The target is an antibiotic biosynthesis monooxygenase from Bacteroidota.

Target sequence: MIVRIVKMKFKEEHSSRFIEIYKTVKPFILKCKGCIAVNLLIDVNDSRVMSTISEWETENDLNQYRDSELFGITWSEVKQLFEDKPQANSYNKLESSL

Starting binder sequence: QLKNKSRREMMKIAMEVYKAMQNSKNEKLKKKAKKLAEEFFDAYQEDRKQSTEETKKELQELAEKLLAILPKLRAQ

Backbone model:
């Protein structure tokens, strides 16, 4: 099981735009092969800072999503909204393996 | 005409329909659009898995229906 966390900081005027994009795309992401969960977190101290947390059965499933037209279209729109370069990392979920 | 539209262009149409239906006040049209967008995405995933003349044809037919419903959603 793979967990991917993408931490983003948005220009203040664009934070609500990202939330609308997320609402549109979440249902499609959840239907991708191997997608278990997708959640959006907003930093309690700075509402311009948000993280998506997604869970995938395998790394290949995550990579297939990231190579998709769905992802490409979404990212091309979202990257215009950033204040800072996003940070993305993938993790093995140890807790589910126990 | 949607002939020769890429898979990317057709996926973009489906995303626009989903966005437009979320803002629609017409519950019958909204339900129809949501079902159609979900059917499109299922066909999209099959075409990505293994692209054939049949999967391409199914995808294009659904994209045409999505393109036809889009202006009706926006007219709300």
């Amino acid at each position: 099981m793979i967990v991917r966390i993408v931490k983003m900081k948005f220009k203040e005027e664009h934070s609500s735009r990202f939330i609308e994009i997320y609402k549109t795309v979440k249902p499609f992401i959840l239907k991708c092969k191997g997608c278990i969960a997708v959640n959006l977190l907003i930093d309690v101290n700075d509402s311009r800072v948000m993280s998506t947390i997604s869970e995938w059965e395998t790394e290949n499933d995550l990579n297939q999503y990231r190579d998709s037209e769905l992802f490409g279209i979404t990212w091309s729109e979202v990257k215009q909204l950033f204040e800072d370069k996003p940070q993305a990392n993938s993790y093995n979920k140890l807790e589910s393996s126990l | 005409q949607l002939k020769n539209k890429s898979r990317r262009e057709m996926m973009k149409i489906a995303m626009e329909v989903y966005k437009a239906m979320q803002n629609s006040k017409n519950e019958k049209l909204k339900k129809k659009a949501k079902k159609l967008a979900e059917e499109f995405f299922d066909a999209y995933q099959e075409d990505r898995k293994q692209s054939t003349e049949e999967t391409k044809k199914e995808l294009q037919e659904l994209a045409e229906k999505l393109l036809a419903i889009l202006p009706k959603l926006r007219a709300q």

All structures and binding effects described here come from computational prediction, with no laboratory measurement behind them.

## Design 1: Q22L

What happens when Q22, in the binder's first helix, becomes leucine?

Result: Q22L is predicted to strengthen binding. The glutamine hydrogen-bonds to target T24 and to the backbone of target K23. Leucine gives up these bonds and rests against K23 instead. Lysine has a long hydrocarbon stem beneath its charged tip, and covering that stem may be worth more than polar bonds that water can also supply. Q22L enters the parent sequence, the best design so far and the basis for the next mutation.

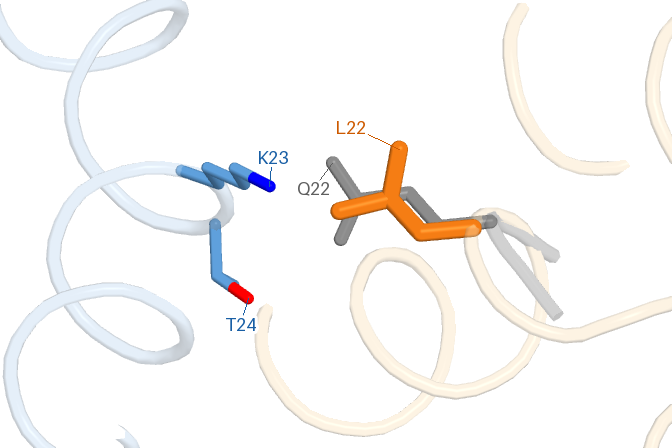
Q22L beside target K23 and T24, with the old side chain in gray, the new one in orange and target residues in blue. The close-ups each come from a single predicted structure, whose polar contacts are dashed; the text follows the consensus of the predictions, so the two can differ.

## Design 2: L22Y

How does tyrosine compare with leucine at the same position?

Result: Predicted affinity decreases with L22Y. Both side chains lie against target K23, so the contacts alone do not explain the difference. A compact aliphatic group may simply fit this spot better than a broad, rigid ring. The parent keeps L22.

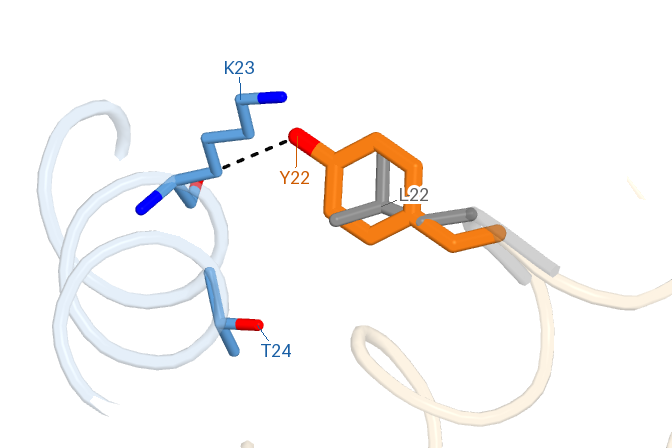
L22Y with target K23 and T24.

## Design 3: E38F

What follows from replacing E38, in the binder's second helix, with phenylalanine?

Result: E38F is predicted to bind far worse. The glutamate only grazes target K31, whereas the ring presses against target P27, F28 and K31, and the binder shifts its position. Binder Y18 now reaches target V25 and L70, and binder M15 reaches target E69. However, binder R7 and R8 lose their packing on E69, and the R7 salt bridge to it breaks. The added bulk appears to win local contact by displacing the rest of the interface. E38 stays.

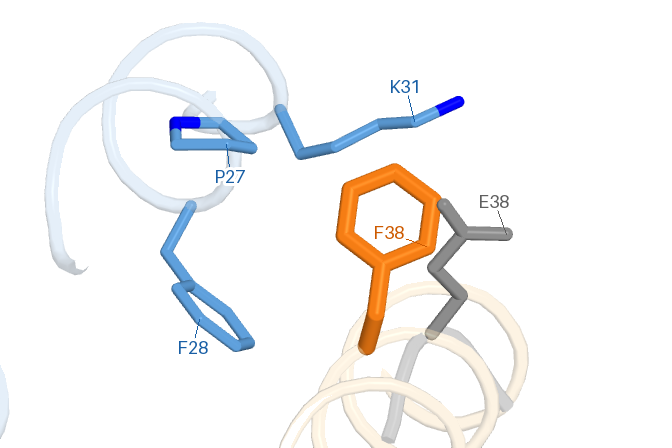
E38F with target P27, F28 and K31.

## Design 4: Y18Q

What is the effect of exchanging Y18 in the first helix for glutamine?

Result: Computed binding goes up with Y18Q. The tyrosine lies across target T24, P27 and F28. Glutamine loses P27 but still packs against T24 and F28, and it adds a hydrogen bond to the T24 backbone. Nearby, binder A14 gains contact with target F28, binder K19 with target E20, and binder L22 with target T24. The slimmer polar side chain probably lets this stretch of helix settle more closely. The parent sequence now carries Y18Q/Q22L.

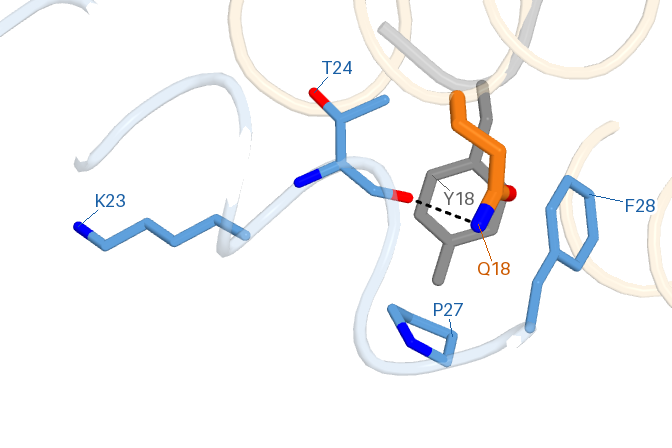
Y18Q with target K23, T24, P27 and F28.

## Design 5: R48F

Can phenylalanine stand in for R48 in the second helix?

Result: R48F is computed to be unfavorable. The arginine forms a salt bridge with target E69, hydrogen-bonds to the backbone of target Q64 and packs against target S68. Phenylalanine has neither a charge nor a side-chain hydrogen-bond donor, and it merely brushes Q64 and E69. This polar patch seems to call for arginine's reach and positive charge, so R48 is retained.

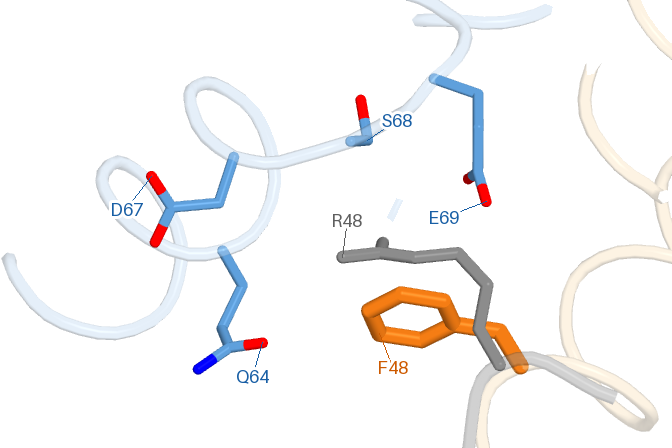
R48F with target Q64, D67, S68 and E69.

## Design 6: Y44R

How does the binder respond to arginine in place of Y44, one turn earlier in that helix?

Result: Y44R is predicted to weaken binding sharply. The tyrosine packs against target E69 and hydrogen-bonds both to its side chain and to the backbone of target E69 and L70. Arginine replaces all this with a salt bridge to E69. Binder R48 gains a hydrogen bond to target Q64, but binder R7 loses its salt bridge to E69, and both R7 and R8 stop packing there. Another arginine may compete for a glutamate that already has partners, while failing to reproduce the tyrosine's backbone bonds. The parent keeps Y44.

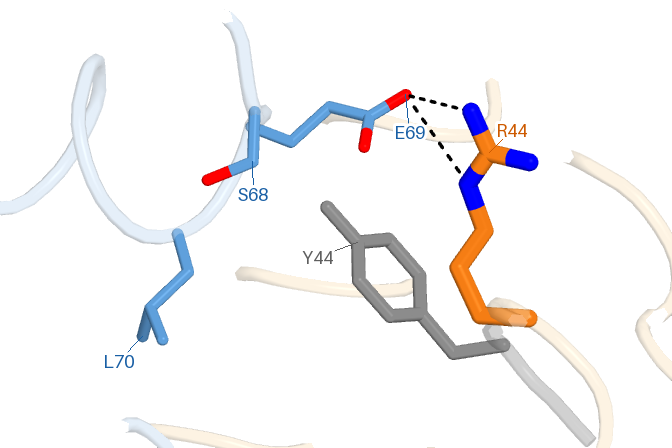
Y44R with target S68, E69 and L70.

## Design 7: Y44N

What about asparagine, a small neutral residue, at position 44?

Result: Predicted affinity falls steeply with Y44N. Asparagine can form hydrogen bonds but appears too short to make the tyrosine's, and it hardly reaches target E69. Binder R8 also loses E69, and binder M11 loses target F28 and L70. Taken with Y44R, this suggests that polarity alone is insufficient: the ring probably both supplies packing and holds the hydroxyl in the right place. Y44 remains.

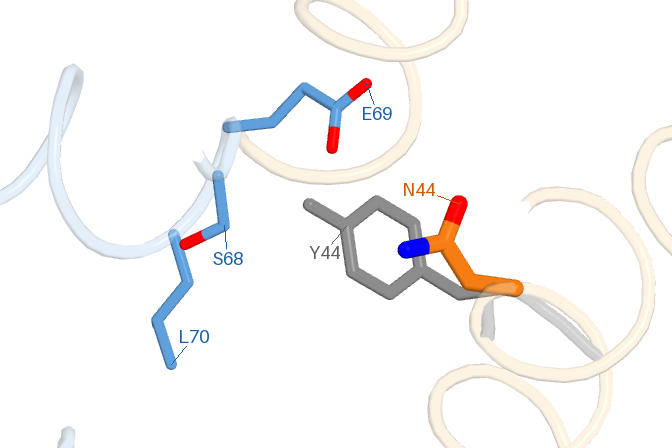
Y44N with target S68, E69 and L70.

## Design 8: A14L

What does enlarging A14 in the first helix to leucine do?

Result: A14L is predicted to bind worse. Leucine touches target F28, as alanine does, and finds no new partner. Meanwhile binder R8 loses target E69, binder M11 loses F28, and binder M15 loses target I73. The larger side chain may act as a wedge that lifts its neighbors off the surface. A14 is kept.

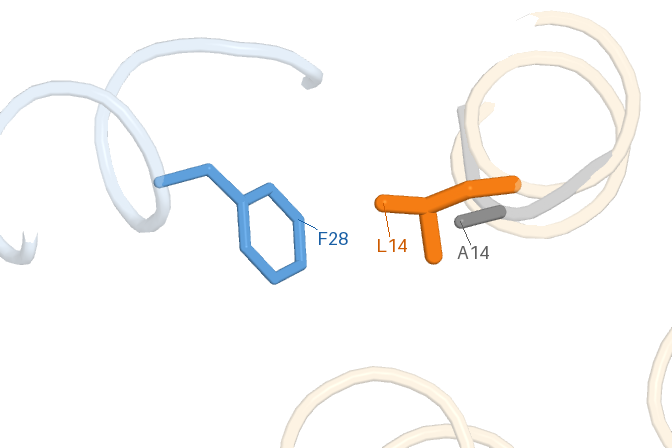
A14L with target F28.

## Design 9: M11I

Is isoleucine interchangeable with M11 in the first helix?

Result: Computed binding goes down with M11I. In the parent, methionine spans target F28, E69, L70 and I73, while isoleucine reaches only L70 and I73. Also lost are the packing of binder R8 on target E69, the packing of binder K19 on target E20, and the bond from binder Q18 to the target T24 backbone. Both residues are hydrophobic, so shape is the likely cause: a short, branched side chain cannot follow the surface as flexible methionine does. The parent keeps M11.

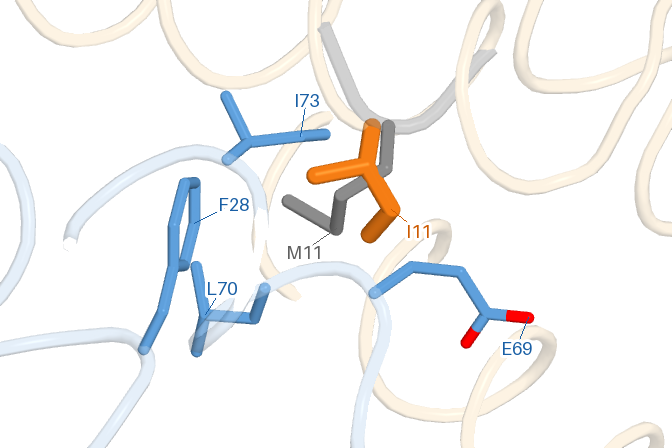
M11I with target F28, E69, L70 and I73.

## Design 10: Q18L

How does the glutamine-to-leucine exchange play out at position 18?

Result: Q18L is computed to be strongly unfavorable. Leucine still packs against target T24 and F28 but cannot hydrogen-bond to the T24 backbone. Other contacts rearrange. Binder K19 gains a salt bridge to target E77, binder L22 meets target E20, and binder E38 meets F28. In exchange, binder M11 and A14 lose F28, and binder K12 loses target I73. Glutamine outperforms both tyrosine and leucine here, suggesting that the site suits a slender side chain with a polar tip. Q18 stays.

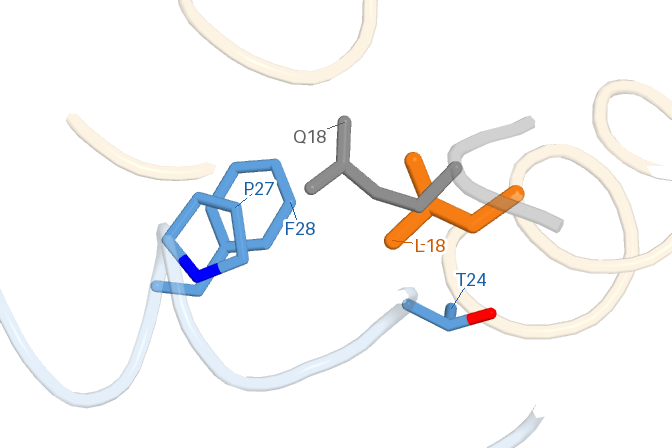
Q18L with target T24, P27 and F28.

## Design 11: F41G

What happens if F41 in the second helix is reduced to glycine?

Result: F41G leaves predicted affinity about the same. The ring packs against target F28, K31, C32 and L70, whereas glycine scarcely touches F28 and K31. Binder D42 and Q45 gain packing on K31, and Q45 on C32 as well, which may compensate. Yet binder M15 also loses L70, and binder Q18 and L22 lose their backbone bond and packing, respectively, with target T24. The contacts do not readily explain why so much loss is tolerated. With no predicted gain, the parent retains F41.

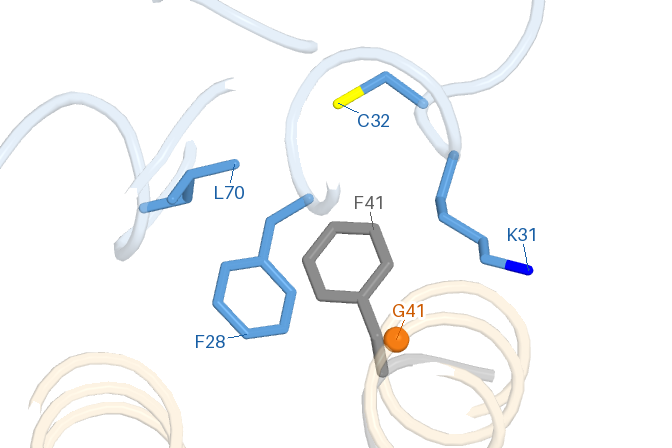
F41G with target F28, K31, C32 and L70.

## Design 12: E61A

What is the effect of alanine in place of E61, in the binder's third helix?

Result: Computed binding is essentially unchanged by E61A. Neither residue makes steady contact with the target, which fits a position outside the interface. The mutation is not carried forward.

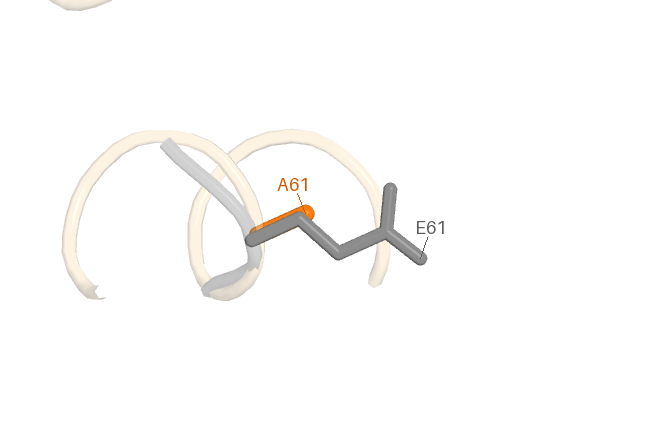
E61A, with no target residue near enough to be drawn.

## Design 13: M15L

How does leucine fare in place of M15 in the first helix?

Result: M15L is predicted to bind about as well as the parent. Leucine preserves the methionine's packing against target L70 and I73 and also reaches target F28. Either hydrophobic side chain seems adequate for this patch, and the added contact brings no clear benefit. M15 remains.

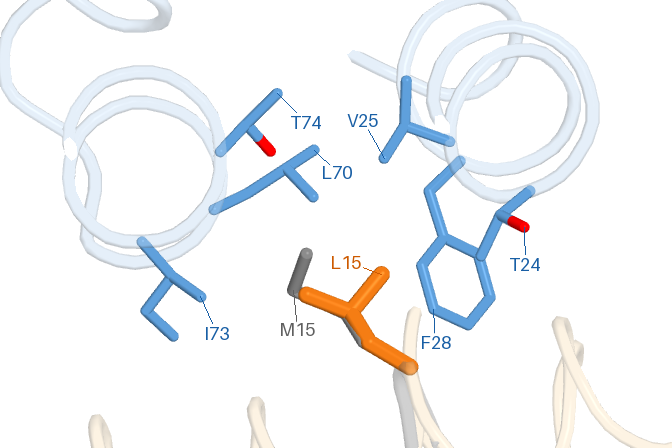
M15L with target T24, V25, F28, L70, I73 and T74.

## Design 14: A37T

What follows when A37 in the second helix becomes threonine?

Result: A37T is computed to be roughly neutral. Threonine packs against target F28, as alanine does. Binder A14 loses F28, binder K19 loses target E20, and binder Q18 loses its bond to the target T24 backbone. As with F41G, that bond disappears without a clear cost, so its loss alone probably does not account for the Q18L result. The parent keeps A37.

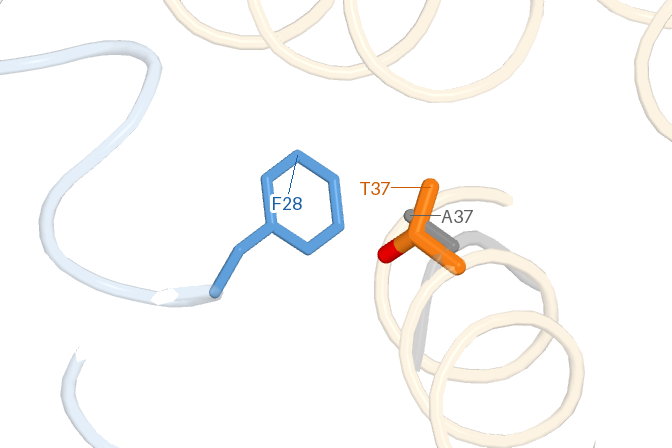
A37T with target F28.

## Design 15: A14G

What does shrinking A14 to glycine do?

Result: Predicted affinity holds about steady with A14G. Without the methyl group, the position only skims target F28. Read alongside A14L, this suggests that leaving room here matters more than the small contact alanine makes. A14 stays.

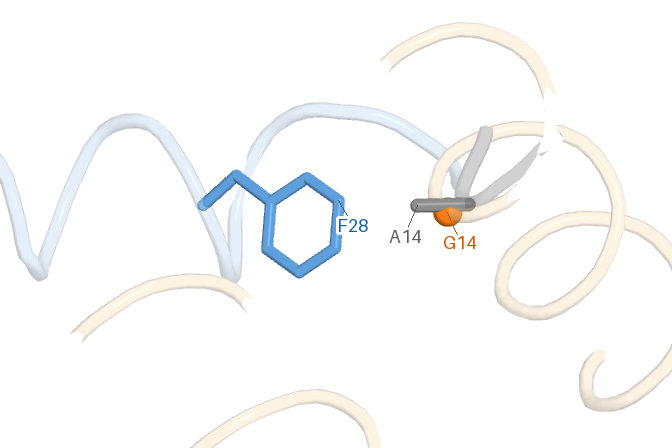
A14G with target F28.

## Design 16: Q45Y

How does tyrosine perform in place of Q45 in the second helix?

Result: Q45Y is predicted to weaken binding. The glutamine hydrogen-bonds to the backbone of target K31. Tyrosine gives up that bond and leans on target K33, in the adjoining loop. Packing against a flexible lysine apparently does not repay the loss of a well-placed backbone bond. Q45 is retained.

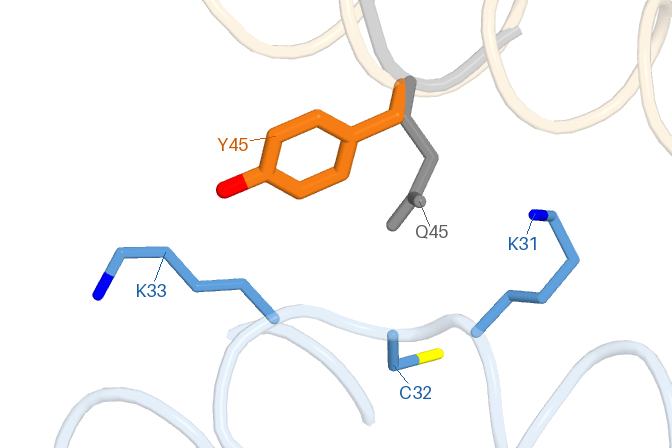
Q45Y with target K31, C32 and K33.

## Design 17: A37S

What happens with serine at position 37?

Result: A37S makes little difference to computed binding. Serine keeps the contact with target F28. Since alanine, threonine and serine perform alike, the position seems to accept small residues with or without a hydroxyl. The parent is unchanged.

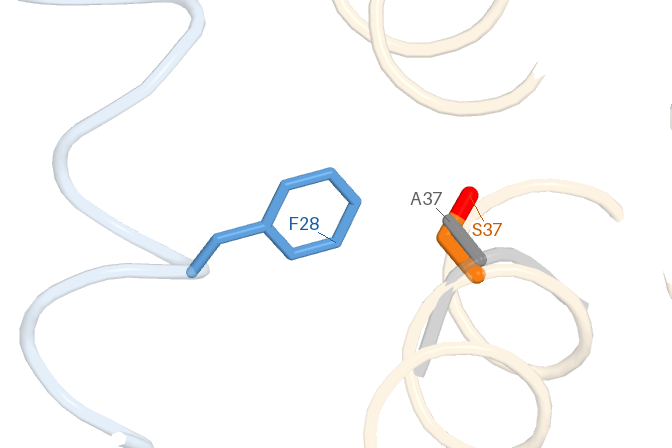
A37S with target F28.

## The best design and what the target favors

The best design overall is Y18Q/Q22L, from design 4. It is predicted to bind better than the starting sequence, and its interface is modelled with confidence.

Final binder sequence: QLKNKSRREMMKIAMEVQKAMLNSKNEKLKKKAKKLAEEFFDAYQEDRKQSTEETKKELQELAEKLLAILPKLRAQ

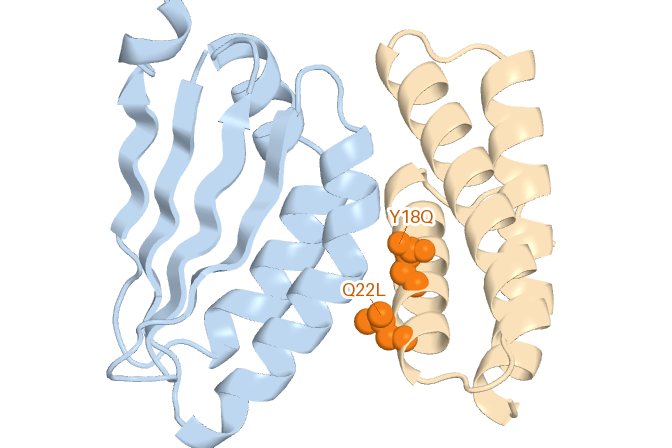
The whole final complex, with the target in pale blue, the binder in pale orange and the Y18Q/Q22L side chains as orange spheres.

The predictions favor a binder that covers the hydrophobic surface of target F28, L70 and I73 and makes well-placed polar contacts around it. Over that surface, binder position 11 does better with flexible methionine than with isoleucine, position 15 takes methionine or leucine, and position 14 should stay small. Small residues also serve at position 37. Binder F41 touches this region broadly, yet its ring can be removed at little predicted cost.

Around target E69, the predictions favor tyrosine at binder position 44 and arginine at 48. Binder R7 also pairs with E69, though it is not mutated in these designs. Toward target K23 and T24, glutamine is preferred at binder position 18 and leucine at 22, while glutamine at 45 suits the backbone of target K31.

The changes to avoid are added bulk at binder positions 14 and 38, aromatic rings at 22, 45 and 48, leucine at 18, and arginine or asparagine in place of Y44. In these models, an extra contact counts for little if making it disturbs the fit of the surrounding interface.